# A nanobody against a PaaI family thioesterase

The surface covered by this nanobody, on a PaaI family thioesterase from Actinomycetes, was a stretch of β-strands bordered by loops. It presented aromatic and aliphatic side chains, with charged residues around them.

Target sequence: MFPAPLRERGLVVSAWTPDPALAGPDGTVGRENVWAAMDCPGGWVGFTLTGMRQGSVTAALTTTVLAPVEAGAPHISYAWPLAVEGRKHTVGVALATSSGELCAVAEALWIEPREPSPHPLP

Starting nanobody: QVQLVESGGGLVQAGGSLRLSCAASGFTSGILVMHWYRQAPGKEREWVAAILIPTDSTHYADSVKGRFTISRDNAKNTVYLQMNSLKPEDTAVYYCNVLSISGGEGVNNYWGQGTQVTVSA

In silico complex, binder last:
Amino acid sequence: MFPAPLRERGLVVSAWTPDPALAGPDGTVGRENVWAAMDCPGGWVGFTLTGMRQGSVTAALTTTVLAPVEAGAPHISYAWPLAVEGRKHTVGVALATSSGELCAVAEALWIEPREPSPHPLP
Amino acid sequence: QVQLVESGGGLVQAGGSLRLSCAASGFTSGILVMHWYRQAPGKEREWVAAILIPTDSTHYADSVKGRFTISRDNAKNTVYLQMNSLKPEDTAVYYCNVLSISGGEGVNNYWGQGTQVTVSA
């Protein structure tokens, strides 16, 4: 995925064509692989748009699948900020076909690492 | 093509309530999220609340949590901001914003004209 931040109100846009090898018997990408694809764009929102520090991790990802994701077909992910509360960054992610039909949406909670200890030097 | 029209602004005493509406028309493709923003004179535009359209999940800025509620009416293609326990610092022009996708690289960021909210002491 190759995120490209948008200037206006902070969208991260990434192209994704799922590997045909990810296809199940009906030619669609399994739920686990859809979830995996939707994790990365949320991190890019934090790093590029909301000031999230390096070392942050996804603490929760809630994904709703709305339509099948066809393996081998071009898709686009869209990610945007929803909330920032201390070390917590909440982001929205959507996955759509190249024609704009929504396949999945997610909310992700990313958490920054705590500040380094004042006694870290050995 | 997409139009966003805010309404429901006005003058209200501190502690009072207002309900803002944002009517969306002319849209035909994937709305991802509808936001409320506000801008007070001399200040930068500030995000207030969001509703993720496919799931109705809601999020709020810390300054309005517990006082404001965003909701929508699918039948009317309308998003609301119920503002309770209003304070003078809530005085601003309130804007509706919609993010939508139109296929390919097409991402559209639509803004309404704004509605004035004035909260007097």

All structures and binding outcomes here were computational predictions, and none was measured. Residues are numbered sequentially along each chain, not by an antibody scheme. Every mutation was made in the binder, and each design was built on and compared with the best design so far.

## Serine 57 to arginine

Ser57, in CDR2, formed a hydrogen bond with target Glu107. Changing it to arginine was predicted to be beneficial, and the mutation was kept. Arg57 made a salt bridge with that glutamate, hydrogen-bonded to target Thr64 and packed against target Thr62. Its length and positive charge probably suited this polar, acidic patch.

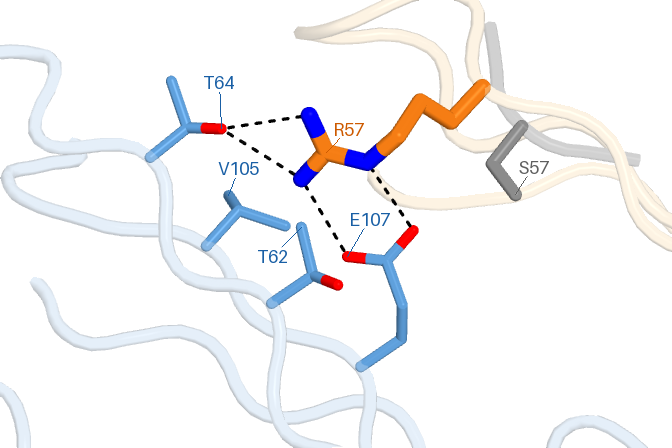
Serine 57 to arginine near target Thr62, Thr64 and Glu107, with the old side chain gray, the new one orange and target residues blue. Here and below, any dashes link polar atoms that lie close in one sampled model; the text follows the consensus of the predictions, so the two can differ.

## Histidine 35 to methionine and glutamate 105 to tryptophan

His35, in CDR1, grazed target Trp80, Pro81 and Leu82, while Glu105, in CDR3, made a backbone hydrogen bond to target Arg9. The double mutant ranked about the same and was set aside. Met35 only brushed Leu82, and Trp105 lay against target Val13 without the bond to Arg9. The added hydrophobic surface brought no apparent net gain.

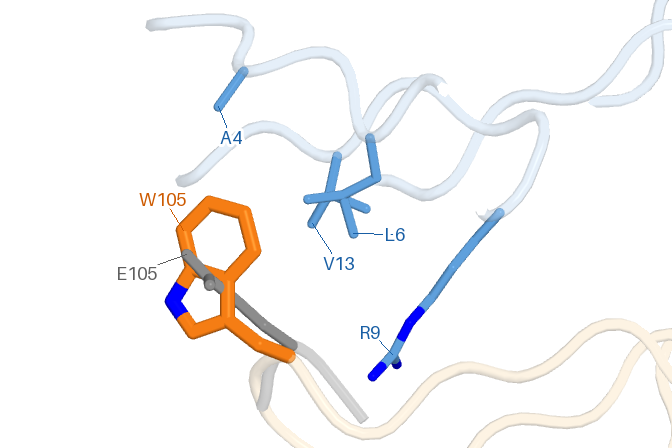
Glutamate 105 to tryptophan, with target Leu6, Arg9 and Val13.

## Valine 33 to leucine

Val33, in CDR1, rested against target Trp80. With leucine there, the design was expected to be a much weaker binder and was dropped. No reliable binding arrangement emerged, so the cause was uncertain, but the longer side chain may have crowded the tryptophan.

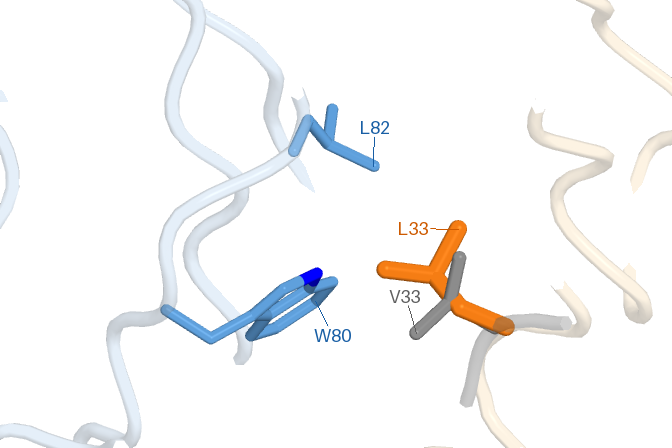
Valine 33 to leucine, overlaid on the earlier pose beside target Trp80 and Leu82.

## Leucine 52 to tyrosine

Leu52, in CDR2, packed against target Trp80 and Glu107. Tyrosine ranked lower, so leucine stayed. The ring kept both contacts, added target Val105 and hydrogen-bonded to the backbone of target Ala106. However, binder Trp47, Pro54 and Leu99 each lost an interaction, suggesting that making room for the ring disturbed the fit elsewhere.

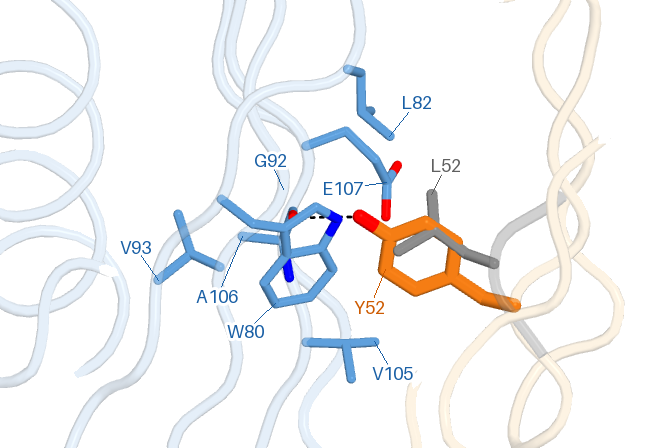
Leucine 52 to tyrosine among target Trp80, Val105, Ala106 and Glu107.

## Glycine 30 to glutamine and glycine 104 to histidine

Gly30, in CDR1, had no persistent target contact. Gly104, in CDR3, hydrogen-bonded through its backbone to target Tyr78 and Ser98. The pair of mutations was predicted to be beneficial, and both were carried forward.

Gln30 packed against target Leu102. His104 found no lasting partner, but neighboring Gly103 gained a backbone hydrogen bond with target Ser99. Replacing glycines may also have stiffened the loops, though neither mutation could be credited separately.

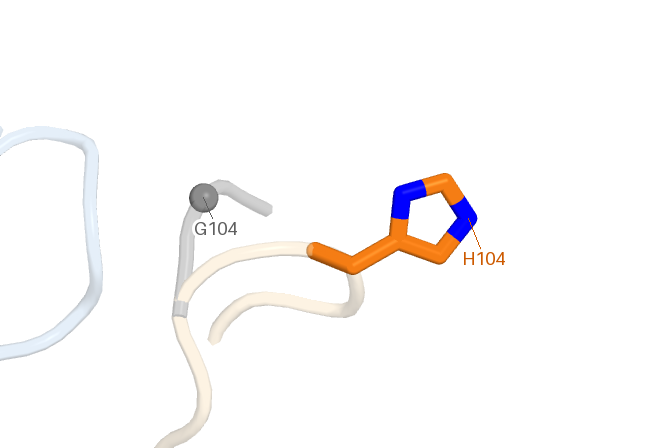
Glycine 104 to histidine, with the earlier binder overlaid on the new pose and no target residue near enough to draw.

## Arginine 57 to tyrosine and isoleucine 101 to valine

Arg57 engaged target Thr62, Thr64 and Glu107, and Ile101, in CDR3, lay against target Tyr78 and Leu102. This design ranked far lower and was discarded. The complex could not be modelled with confidence. Removing the salt bridge, shortening a hydrophobic side chain, or both could have been responsible.

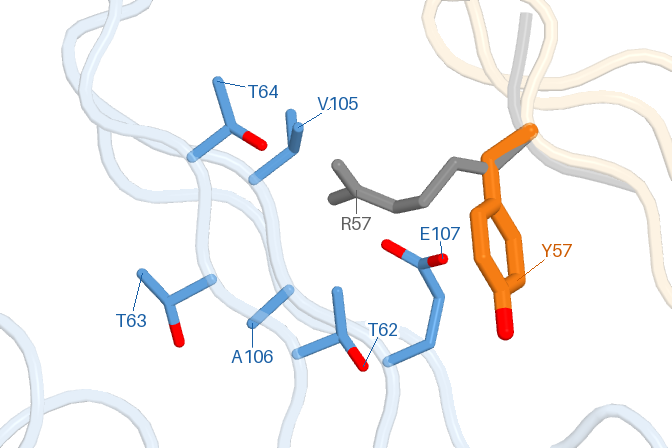
Arginine 57 to tyrosine, overlaid on the earlier pose near target Thr62, Thr64 and Glu107.

## Valine 33 to serine and asparagine 108 to aspartate

Val33 packed against target Trp80, whereas Asn108, in CDR3, had no regular partner. The double mutant was expected to be a stronger binder and became the best design so far.

Ser33 hydrogen-bonded to Trp80, and Asp108 formed a salt bridge with target Arg7. The binder shifted, and its His35 gained a hydrogen bond to the backbone of target Leu82. A small residue at 33 may have eased the approach to the strands, consistent with the leucine result, but its contribution could not be separated from the aspartate's.

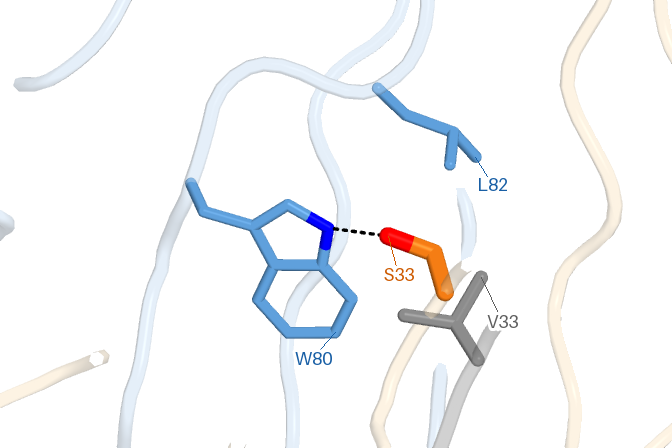
Valine 33 to serine beside target Trp80 and Leu82.

## Alanine 50 to glycine and aspartate 108 to leucine

Ala50, in CDR2, lightly touched target Leu82, and Asp108 paired with target Arg7. Together these mutations were predicted to be strongly deleterious, and neither was kept. Both new residues lacked stable contacts, and as the binder moved, its Ser33 and His35 lost their hydrogen bonds to the target. Leucine may have been ill suited to the charged loop, or glycine may have loosened CDR2.

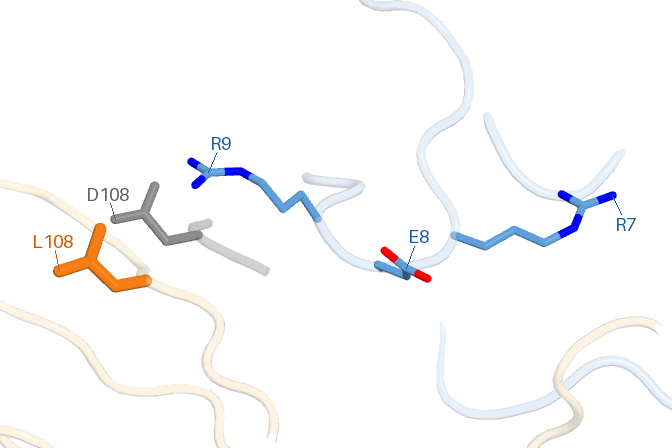
Aspartate 108 to leucine near target Arg7, Glu8 and Arg9.

## Leucine 32 to valine and aspartate 108 to glutamate

Leu32, in CDR1, contacted target Trp80 and Leu102, while Asp108 held its salt bridge to target Arg7. The predicted effect was neutral, and the pair was not adopted. Val32 retained only Trp80, and Glu108 merely skimmed target Leu11. New packing by binder Leu52 and His59 may have compensated; either way, the Arg7 bridge appeared dispensable here.

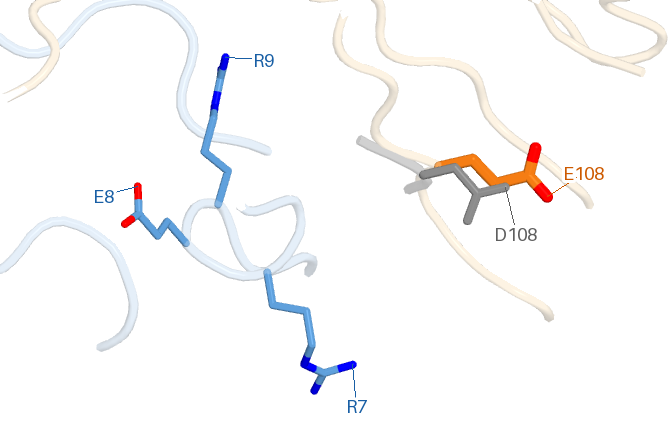
Aspartate 108 to glutamate in the double mutant, with target Arg7, Glu8 and Arg9.

## Aspartate 108 to glutamate

Asp108, the partner of target Arg7, was next lengthened to glutamate on its own. The ranking hardly moved, and aspartate remained. Glu108 bridged both Arg7 and Arg9 of the target. Ion pairs exposed to water often contribute little, which might explain why reaching another arginine did not help.

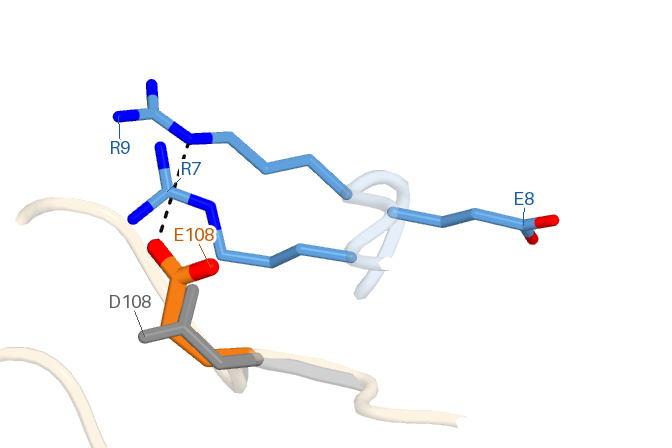
Aspartate 108 to glutamate alone, with target Arg7, Glu8 and Arg9.

## Glycine 103 to tryptophan

Gly103, in CDR3, made a backbone hydrogen bond to target Tyr78. Tryptophan was expected to give a far weaker binder and was rejected. It lay against target Ser99 and Gly100, but the Tyr78 bond disappeared and the binder shifted, with its His59 leaving target Leu82. The loop probably needed glycine's small size or backbone freedom.

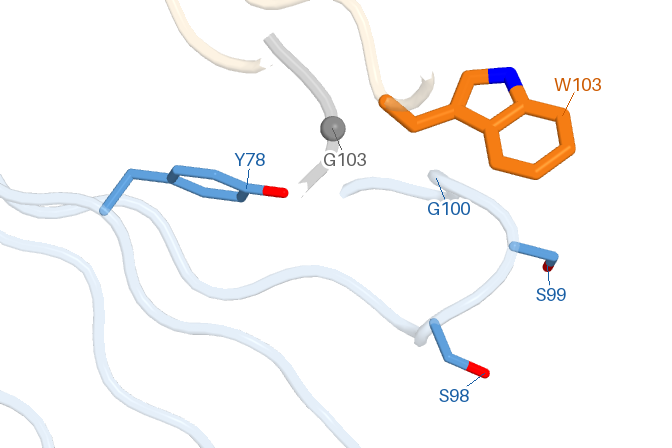
Glycine 103 to tryptophan near target Tyr78, Ser99 and Gly100.

## Histidine 35 to leucine and leucine 99 to tyrosine

His35 packed against target Leu82 and hydrogen-bonded to its backbone, and Leu99, in CDR3, touched target Trp80. The combination was predicted to be neutral and went no further. Leu35 kept the packing without the hydrogen bond, while Tyr99 reached target Pro81 as well as Trp80. The loss and gain may have cancelled.

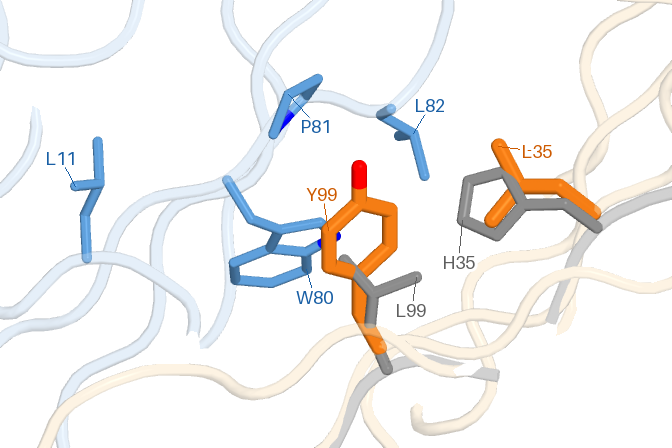
Histidine 35 to leucine and leucine 99 to tyrosine, with target Trp80, Pro81 and Leu82.

## Proline 54 to lysine

Pro54, in CDR2, sat against target Leu102 and Val105. Lysine ranked about level with it, so proline was retained. Lys54 preserved both contacts and added target Leu66. Its hydrocarbon stem probably stood in for the proline ring, while its charge found no partner.

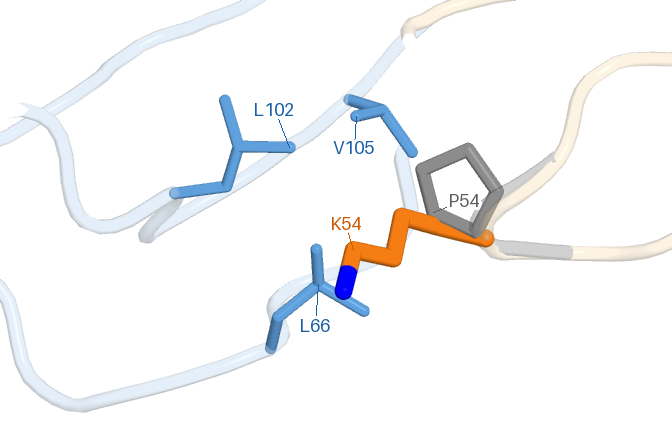
Proline 54 to lysine among target Leu66, Leu102 and Val105.

## Leucine 32 to phenylalanine

Leu32 lay against target Trp80 and Leu102. Phenylalanine was predicted to be highly deleterious and was abandoned. No dependable pose was found. Since the smaller valine had been tolerated in a double mutant, the rigid ring may have been too bulky.

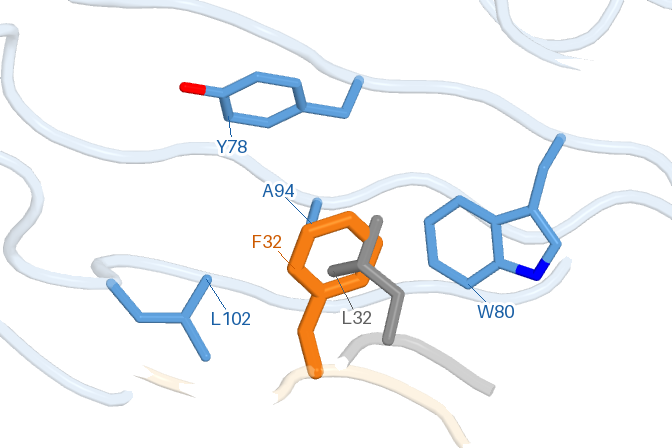
Leucine 32 to phenylalanine, with target Tyr78, Trp80, Ala94 and Leu102.

## Histidine 104 to aspartate and glutamate 105 to asparagine

By this stage His104 packed against target Ile76, and Glu105 formed salt bridges with target Arg7 and Arg9. Mutating both left the ranking essentially unchanged, and the earlier residues stayed. The positions largely traded roles: Asp104 paired with Arg9, and Asn105 touched Ile76. This suggested an adaptable stretch of CDR3.

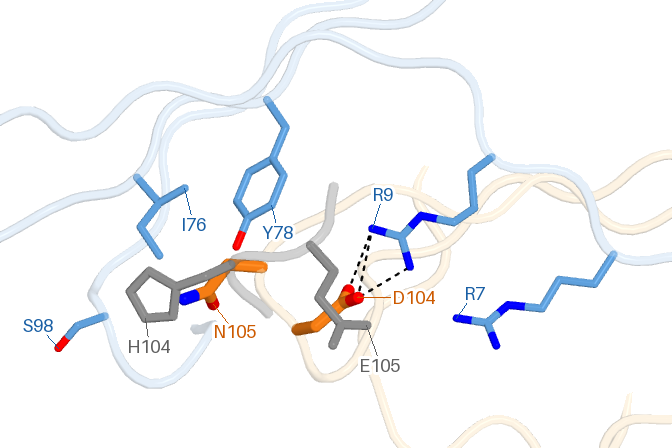
Histidine 104 to aspartate and glutamate 105 to asparagine, with target Arg7, Arg9 and Ile76.

## Leucine 32 to proline

Leu32, still against target Trp80 and Leu102, was changed to proline. The design ranked lower and was not pursued. Pro32 kept those contacts and added target Tyr78 and Ala94, but the binder shifted, pulling its His35 off target Leu82 and its Leu52 off Trp80. Proline's constrained backbone may have reshaped CDR1 at the expense of these interactions.

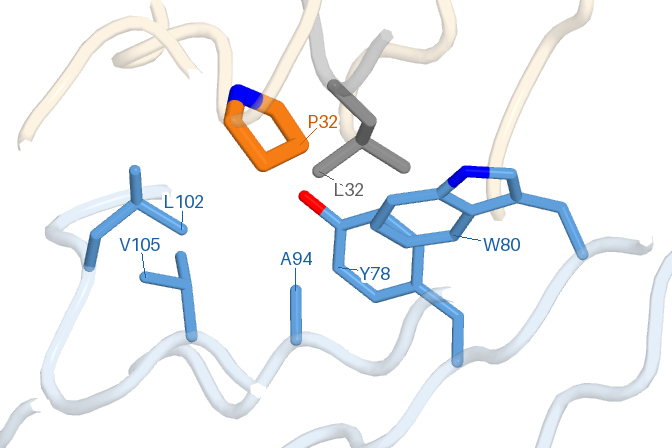
Leucine 32 to proline among target Tyr78, Trp80, Ala94 and Leu102.

## Arginine 57 to tyrosine

Arg57, which packed against and formed a salt bridge with target Glu107, was this time mutated alone. A much weaker binder was expected, and arginine stayed. The nanobody adopted a different pose, with Tyr57 against target Val105. Tyrosine thus sufficed for a large predicted loss, probably because its uncharged ring could neither pair with the glutamate nor fit as serine had.

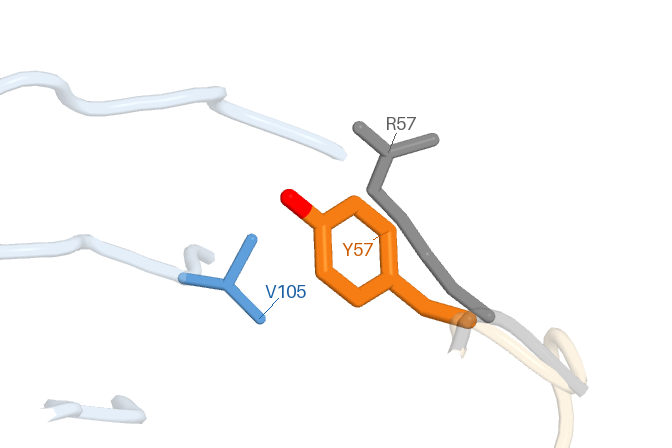
Arginine 57 to tyrosine near target Val105, with the earlier binder overlaid on the new pose.

## Valine 107 to glutamate

Binder Val107, in CDR3, packed against target Leu11 and Tyr78. Glutamate was predicted to be beneficial and was kept. The new side chain had no consistent target contact, so local interactions did not explain the gain. The pose shifted: binder Leu32 reached target Leu11, Leu99 reached target Gly10, and His59 met the target's own Glu107. Meanwhile binder Gly103 and His104 released target Tyr78 and Ile76. The benefit may have come from this resettling.

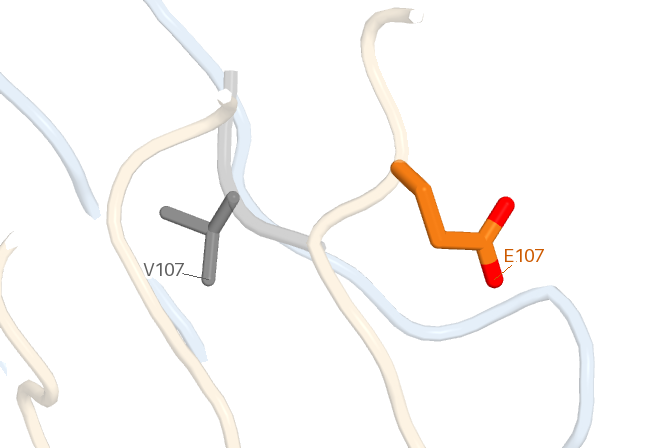
Valine 107 to glutamate, with the earlier binder overlaid on the new pose and no target residue within drawing range.

## The resulting nanobody

That design was the best overall. It carried Gln30, Ser33, Arg57, His104, Glu107 and Asp108, ranked far higher than the start, and had a confidently predicted interface.

Final sequence: QVQLVESGGGLVQAGGSLRLSCAASGFTSQILSMHWYRQAPGKEREWVAAILIPTDRTHYADSVKGRFTISRDNAKNTVYLQMNSLKPEDTAVYYCNVLSISGHEGEDNYWGQGTQVTVSA

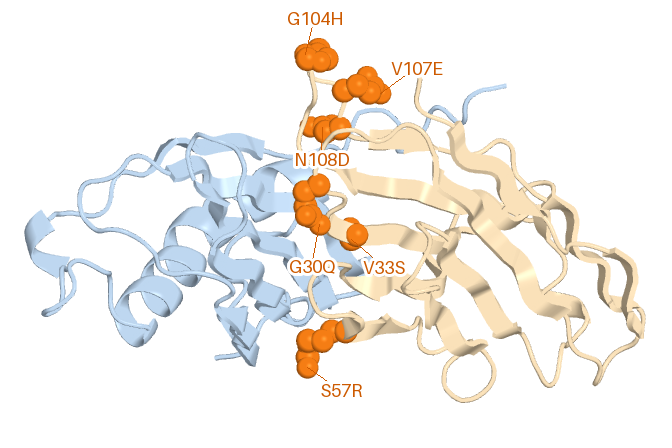
The final complex, with the target pale blue, the binder pale orange and side chains differing from the start as orange spheres.

## What the target wants from a binder

The predictions favored close coverage of target Trp80 and Leu82 by modestly sized side chains. Binder Leu32, Leu52 and Leu99 surrounded the tryptophan and a small Ser33 hydrogen-bonded to it, while His35, Ala50 and His59 met Leu82. Binder Gln30 and Pro54 covered target Leu102, and Ile101 lay against target Tyr78.

The clearest polar preference was for arginine at binder position 57, opposite target Glu107. The target's N-terminal loop was less exacting. Acidic residues at binder positions 107 and 108 belonged to the favored design, yet no particular salt bridge seemed essential there: Asp108 ended up against target Gly10 and Leu11, hydrogen-bonded to the latter's backbone.

The predictions disfavored phenylalanine or proline at binder position 32, leucine at 33, tyrosine at 52 or 57, tryptophan at 103, and glycine 50 combined with leucine 108. Extra contacts at a mutated position tended not to help when they displaced the rest of the interface.